# Mutating a minibinder against a Beggiatoa acetyltransferase

Our target was an acetyltransferase, N-acetylglutamate synthase, from Beggiatoa.

Target sequence: MAFISVAEPDDLSRIQRLLIDCHLPFEDLTPAHLQRFWVVKQGLTCIASIGLEEWGDIGLLRSLAVRFPHRNNDLASELVDMAELYAKDQKLKALYLLTTTAVAFFSKRHYQLITRENFPEVLKQTAEFHSLCPATAVCMWKPL

Starting minibinder: MRRVFDALKRALRRFYRRLMRKYRRNPRALRQIRAHRRFAREIVREKEEKGGERYRAERLKEYYRLLVLQMRYRLRKLRQ

Every structure and binding effect here was computed, and experiments would be needed to confirm any of them.

## L66F

The short version for L66F: better predicted binding. On the binder's third helix, leucine 66 had rested against the target's M82. Phenylalanine kept that contact and also reached the target's I4, S5, V6 and W38. We can infer that the broad ring filled a largely hydrophobic patch that leucine had only partly covered.

Elsewhere, binder Y63 and Y73 gained hydrogen bonds to target E8 and D81, while binder R65 and K77 lost their salt bridges to target D89 and D74. This mutant became the incumbent, the design we carried forward.

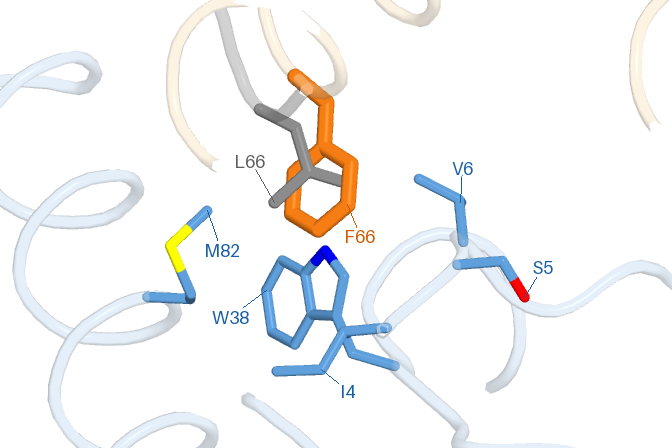
L66F with target I4, S5, V6, W38 and M82, showing the old side chain in gray, the new one in orange and the target's residues in blue. These views use one predicted model apiece and draw its polar contacts as dashes; the text follows the consensus of the predictions, so the two can differ.

## F39Y

We tried F39Y, and predicted binding dropped sharply. Phenylalanine 39, on the binder's second helix, had lain across target F3, I4 and S5. Tyrosine still touched F3 and S5, but met I4 through a hydrogen bond to its backbone. Binder Q70 also lost touch with target F3, and binder R74 packed less closely with target E78.

Notice that a new hydrogen bond was no guarantee of a better design. Perhaps making room for a hydroxyl on that rigid ring disturbed the neighbouring contacts. We kept the incumbent.

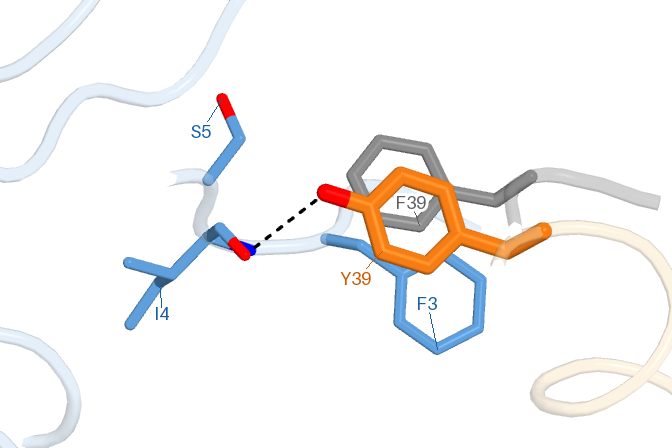
F39Y beside target F3, I4 and S5.

## F39K

F39K was likely a wash. Where the phenylalanine had met target F3, I4 and S5, lysine met only F3, and binder Q32 and A35 lost their contacts at the start of the target chain. Meanwhile, binder I43 reached target F3, and binder E62 formed a salt bridge with target R36, though this came with binder R59 close to that same positive charge.

So the ring at 39 appeared dispensable. A flexible lysine may have adapted where tyrosine could not, with new contacts offsetting the losses. The incumbent stayed.

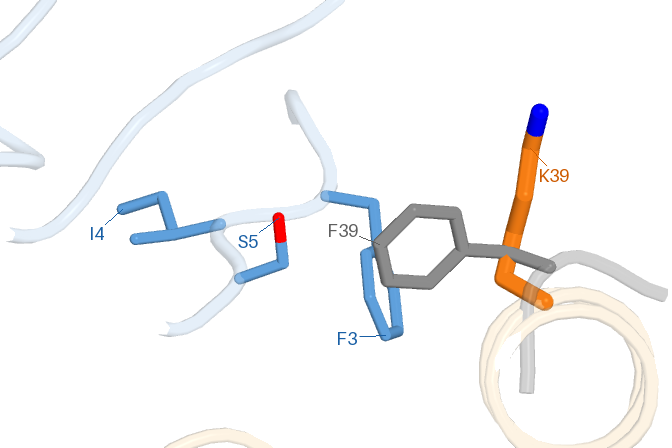
F39K beside target F3, I4 and S5.

## I43L

For I43L, the short version was likely no change. Isoleucine 43, a turn further along the binder's second helix, had only grazed target S5, and leucine settled more firmly against it. A small polar serine offers little hydrophobic surface to bury, which may be why the closer fit earned nothing. We did not adopt the mutation.

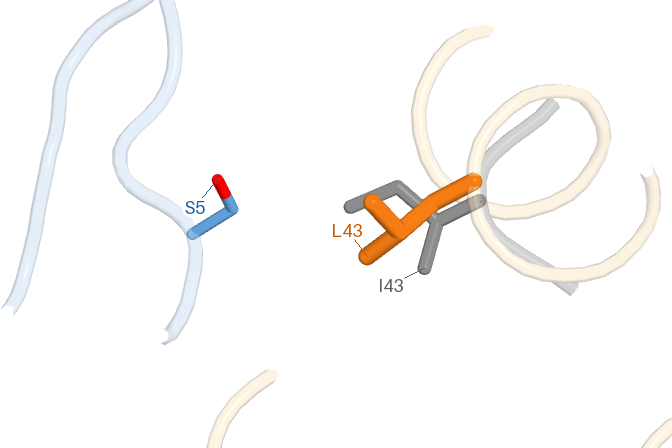
I43L next to target S5.

## F66Y

We tried F66Y, and binding fell steeply in the model. Like the incumbent's phenylalanine, tyrosine touched target I4, V6, W38 and M82. It gave up S5 and added a hydrogen bond to the backbone of I4, while binder F39 lost its own contact with that residue.

Salt bridges appeared from binder E62 and R65 to target R36 and D89, but did not rescue the mutant. The plausible reading is that this patch suited a plain ring, and that burying a hydroxyl cost more than its hydrogen bond returned. The incumbent kept its phenylalanine.

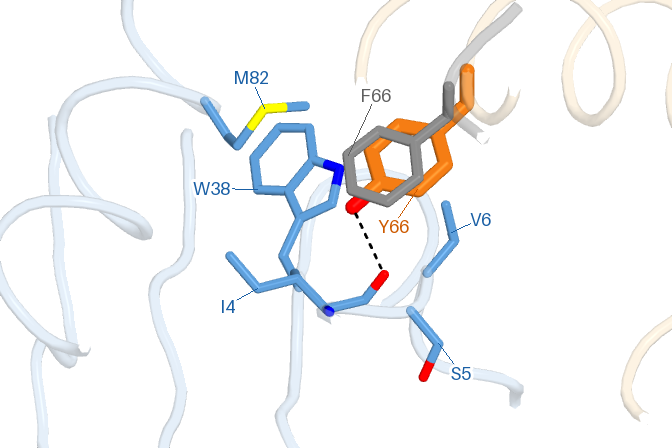
F66Y among target I4, S5, V6, W38 and M82.

## Q70H

Q70H was likely a setback. Glutamine 70, one turn from F66 on the binder's third helix, had lain against target F3 and I4 and hydrogen-bonded to target E78. Histidine preserved all of that and added target M82.

The losses lay elsewhere: binder A35 and F39 let go of target F3 and I4, respectively, and binder Y63 lost its hydrogen bond to target E8. The contacts at 70 alone did not explain the result, though a stiffer side chain may have shifted how the binder sat. We stayed with glutamine.

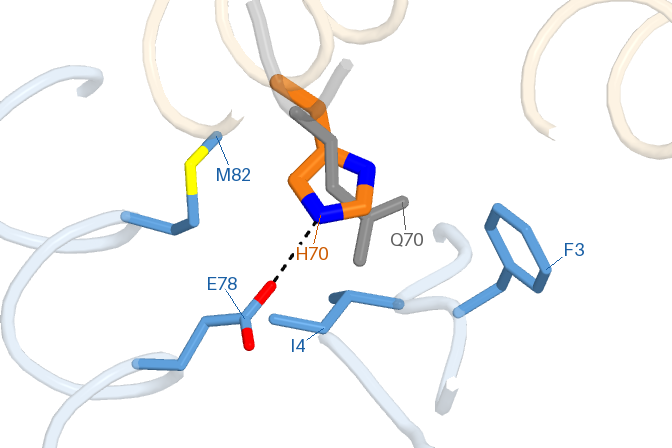
Q70H with target F3, I4, E78 and M82.

## F66D

The short version for F66D: much worse predicted binding. Of the target patch that phenylalanine had covered, from I4, S5 and V6 across to W38 and M82, aspartate retained only V6. It did form a salt bridge with target R36, as did binder E62, while binder Y73 lost contact with target M82.

Presumably a short, charged side chain left the hydrophobic surface poorly covered, and pairing with an arginine could not repay that. The incumbent was unchanged.

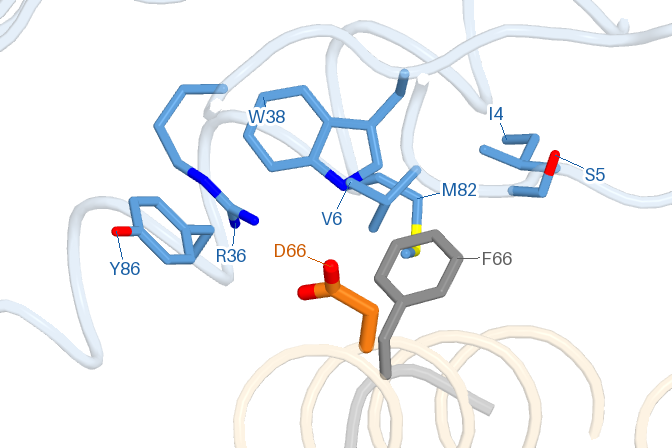
F66D with target I4, S5, V6, R36, W38, M82 and Y86.

## R74E

We tried R74E, and modelled binding dropped a long way. Arginine 74, on the binder's third helix, had been doing several jobs on the target: hydrogen-bonding to the backbone of A2, leaning on F3 and E78, and forming a salt bridge with E78. Glutamate kept only the F3 contact. Binder F39 and Q70 also lost their packing with target I4.

Glutamate cannot donate that hydrogen bond, and it brought a negative charge to a position served by an acidic partner. Both probably mattered. We set this mutant aside.

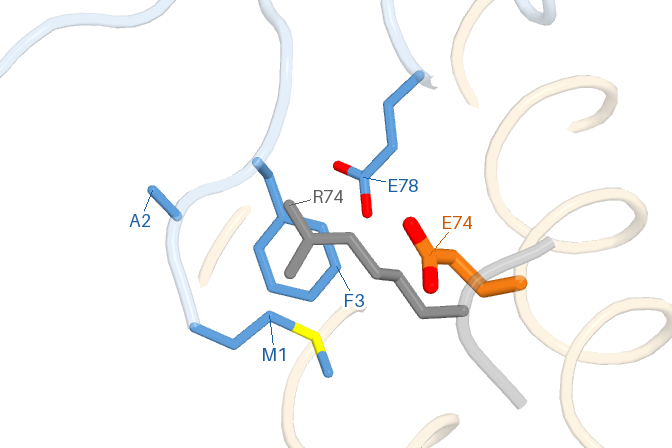
R74E near target M1, A2, F3 and E78.

## R74N

R74N was likely a step backward. The neutral asparagine touched only target M1, giving up the arginine's interactions with target A2, F3 and E78. Binder Q70 also lost target F3, and binder Y63 lost its hydrogen bond to target E8.

The predicted penalty was smaller than with glutamate. That ordering suggests that removing the long, positive side chain was costly by itself, and that reversing its charge added to the cost. Arginine stayed in the incumbent.

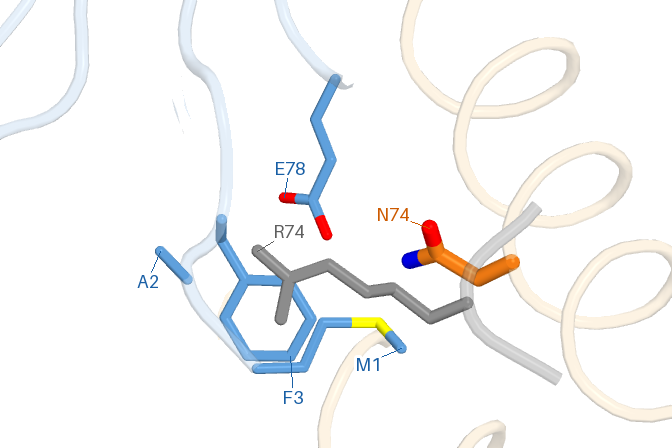
R74N near target M1, A2, F3 and E78.

## F66I

For F66I, the short version was that predicted binding was far weaker. Isoleucine kept the phenylalanine's contacts with target V6 and W38 and found target Y86, but no longer reached I4, S5 or M82. Binder F39 lost target S5, and binder Y73 lost target M82.

Hydrophobicity alone, then, seemed insufficient. Leucine and isoleucine had both covered less of this patch than phenylalanine, while tyrosine and aspartate had brought polar groups into it. The inference is that it favored something broad, flat and nonpolar. We retained the incumbent.

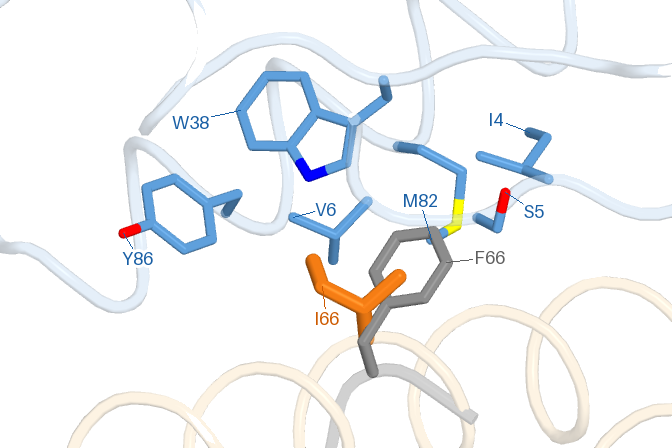
F66I among target I4, S5, V6, W38, M82 and Y86.

## Q70I

We tried Q70I, and computed binding fell heavily. Isoleucine touched target I4 and M82, but lost the glutamine's contact with target F3 and its hydrogen bond to target E78. On the binder's second helix, A35 came away from target M1 and F3, and F39 from target S5.

Histidine had kept the hydrogen bond and was predicted to suffer less. Taken together, the mutants suggest that this position benefited from both a polar tip and a slender, flexible shape. Glutamine offered both, and we kept it.

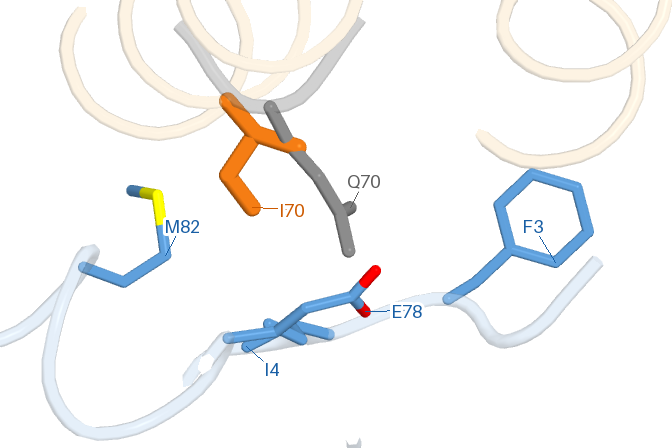
Q70I with target F3, I4, E78 and M82.

## Y55N

Y55N was likely neutral. From the loop between the binder's second and third helices, tyrosine 55 had hydrogen-bonded to target E8. The shorter asparagine made no lasting contact with the target, although binder R59 came to rest against target Q35. A hydrogen bond that water can readily replace is often worth little, and that may have been the case here. The incumbent remained.

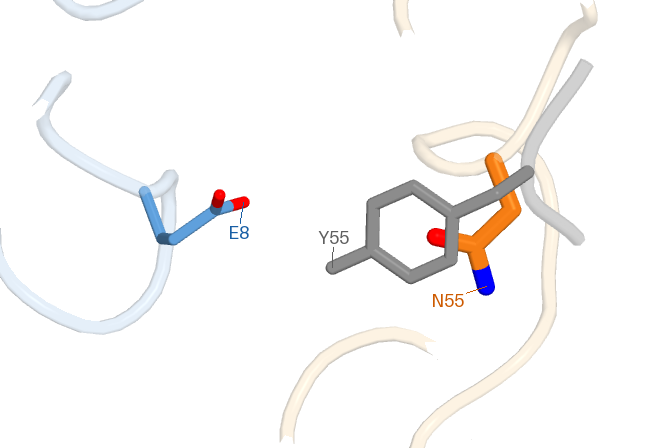
Y55N and target E8.

## Y55K

The short version for Y55K: likely no change. You might expect lysine to pair with target E8, but it lost the tyrosine's hydrogen bond and found no stable partner on the target. Binder K47 moved against E8, and binder R59 hydrogen-bonded to the backbone of target A7. As with asparagine, the result suggested that little depended on this loop side chain, and we left the incumbent alone.

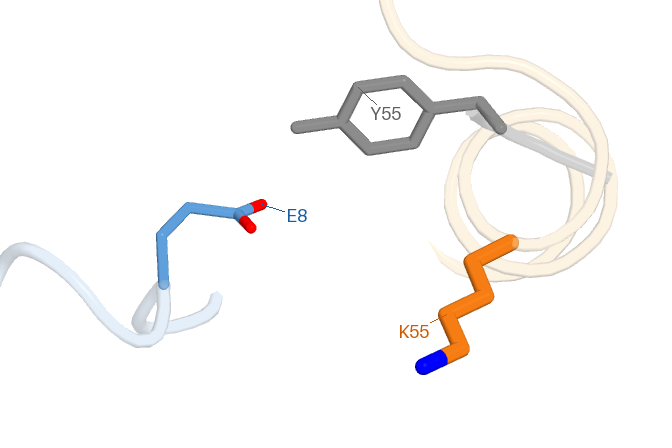
Y55K and target E8.

## K77Y

We tried K77Y, and predicted binding declined. Lysine 77, near the end of the binder's third helix, had no persistent target contact in the incumbent. Tyrosine merely brushed target D81, and binder A35 lost its contact with target M1.

Those small changes did not clearly explain the outcome. One possibility is that a positive charge helped near this acidic stretch of the target even without a fixed partner. We kept the lysine.

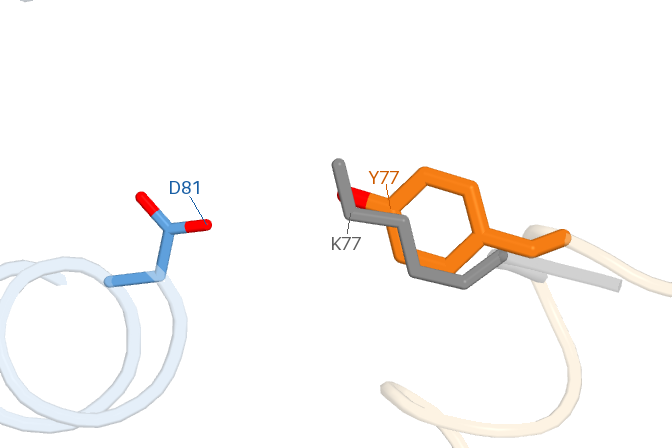
K77Y beside target D81.

## Y73H

Y73H was likely an improvement. Tyrosine 73, on the binder's third helix, had lain along target E78, D81 and M82 and hydrogen-bonded to D81. Histidine preserved that bond and the packing with D81 and M82, while trading E78 for L85.

Around it, binder R65 regained its salt bridge with target D89, binder L69 also met D89, and binder R74 reached target M1. Binder A35 lost M1, and R74 packed less closely with target E78. The smaller ring may have let the binder's helix settle better along the target's. This mutant became the new incumbent.

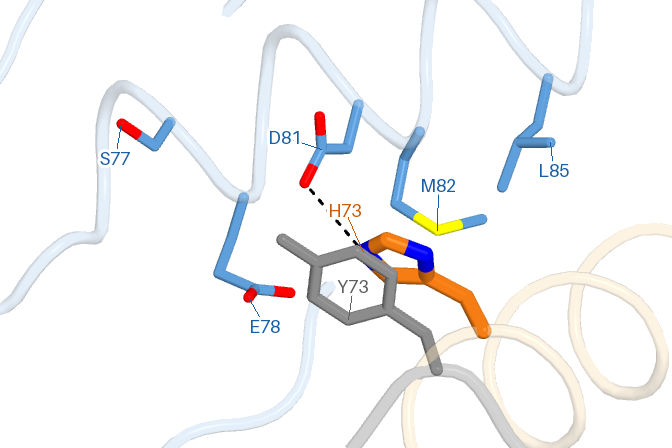
Y73H with target S77, E78, D81, M82 and L85.

## Y63I

For Y63I, the short version was likely no change. Tyrosine 63, earlier on the binder's third helix, had touched target V6 and hydrogen-bonded to target E8. Isoleucine gave up both and only skimmed E8. As at binder position 55, a hydrogen bond to this glutamate appeared expendable. We did not carry the mutation forward.

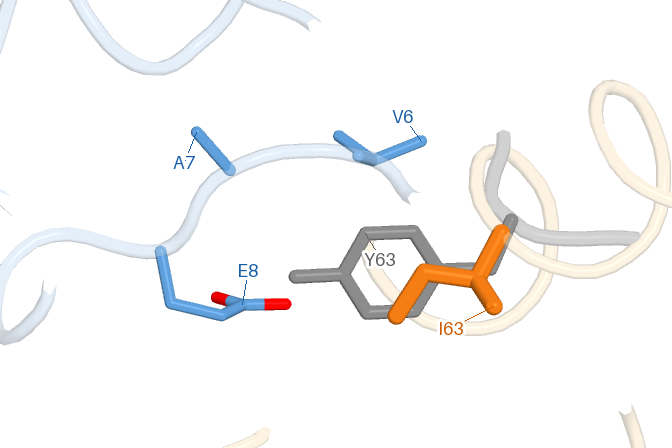
Y63I near target V6, A7 and E8.

## The resulting design

The best design overall was L66F/Y73H. It was predicted to bind far better than the starting minibinder, and its interface was modelled with confidence.

Final sequence: MRRVFDALKRALRRFYRRLMRKYRRNPRALRQIRAHRRFAREIVREKEEKGGERYRAERLKEYYRFLVLQMRHRLRKLRQ

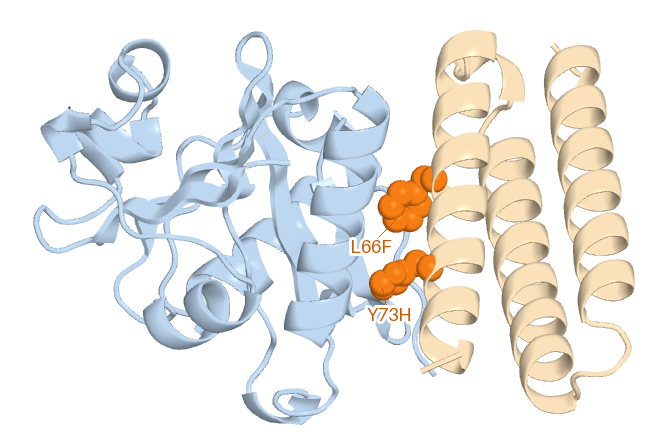
The whole final complex, with the target in pale blue, the binder in pale orange and the side chains that differ from the start as orange spheres.

## What the predictions favored

So what did this target want? The predictions favored an interface carried by binder positions 66, 70, 73 and 74, along one face of the third helix. Position 66 called for a broad, nonpolar phenylalanine spanning target I4, V6, W38 and M82. Position 70 did best with a flexible, polar glutamine beside target F3 and I4. At 73, a compact histidine could hydrogen-bond to target D81 while touching M82 and L85. At 74, arginine linked the backbone of target A2 to the charge of target E78.

There was more freedom at binder positions 43, 55 and 63, and position 39 accepted either phenylalanine or lysine. The changes to avoid, according to the predictions, were tyrosine at 39, 66 or 77, a smaller or charged side chain at 66, histidine or isoleucine at 70, and a shorter neutral or acidic residue at 74. Extra hydrogen bonds and salt bridges did not make up for disturbing that central fit.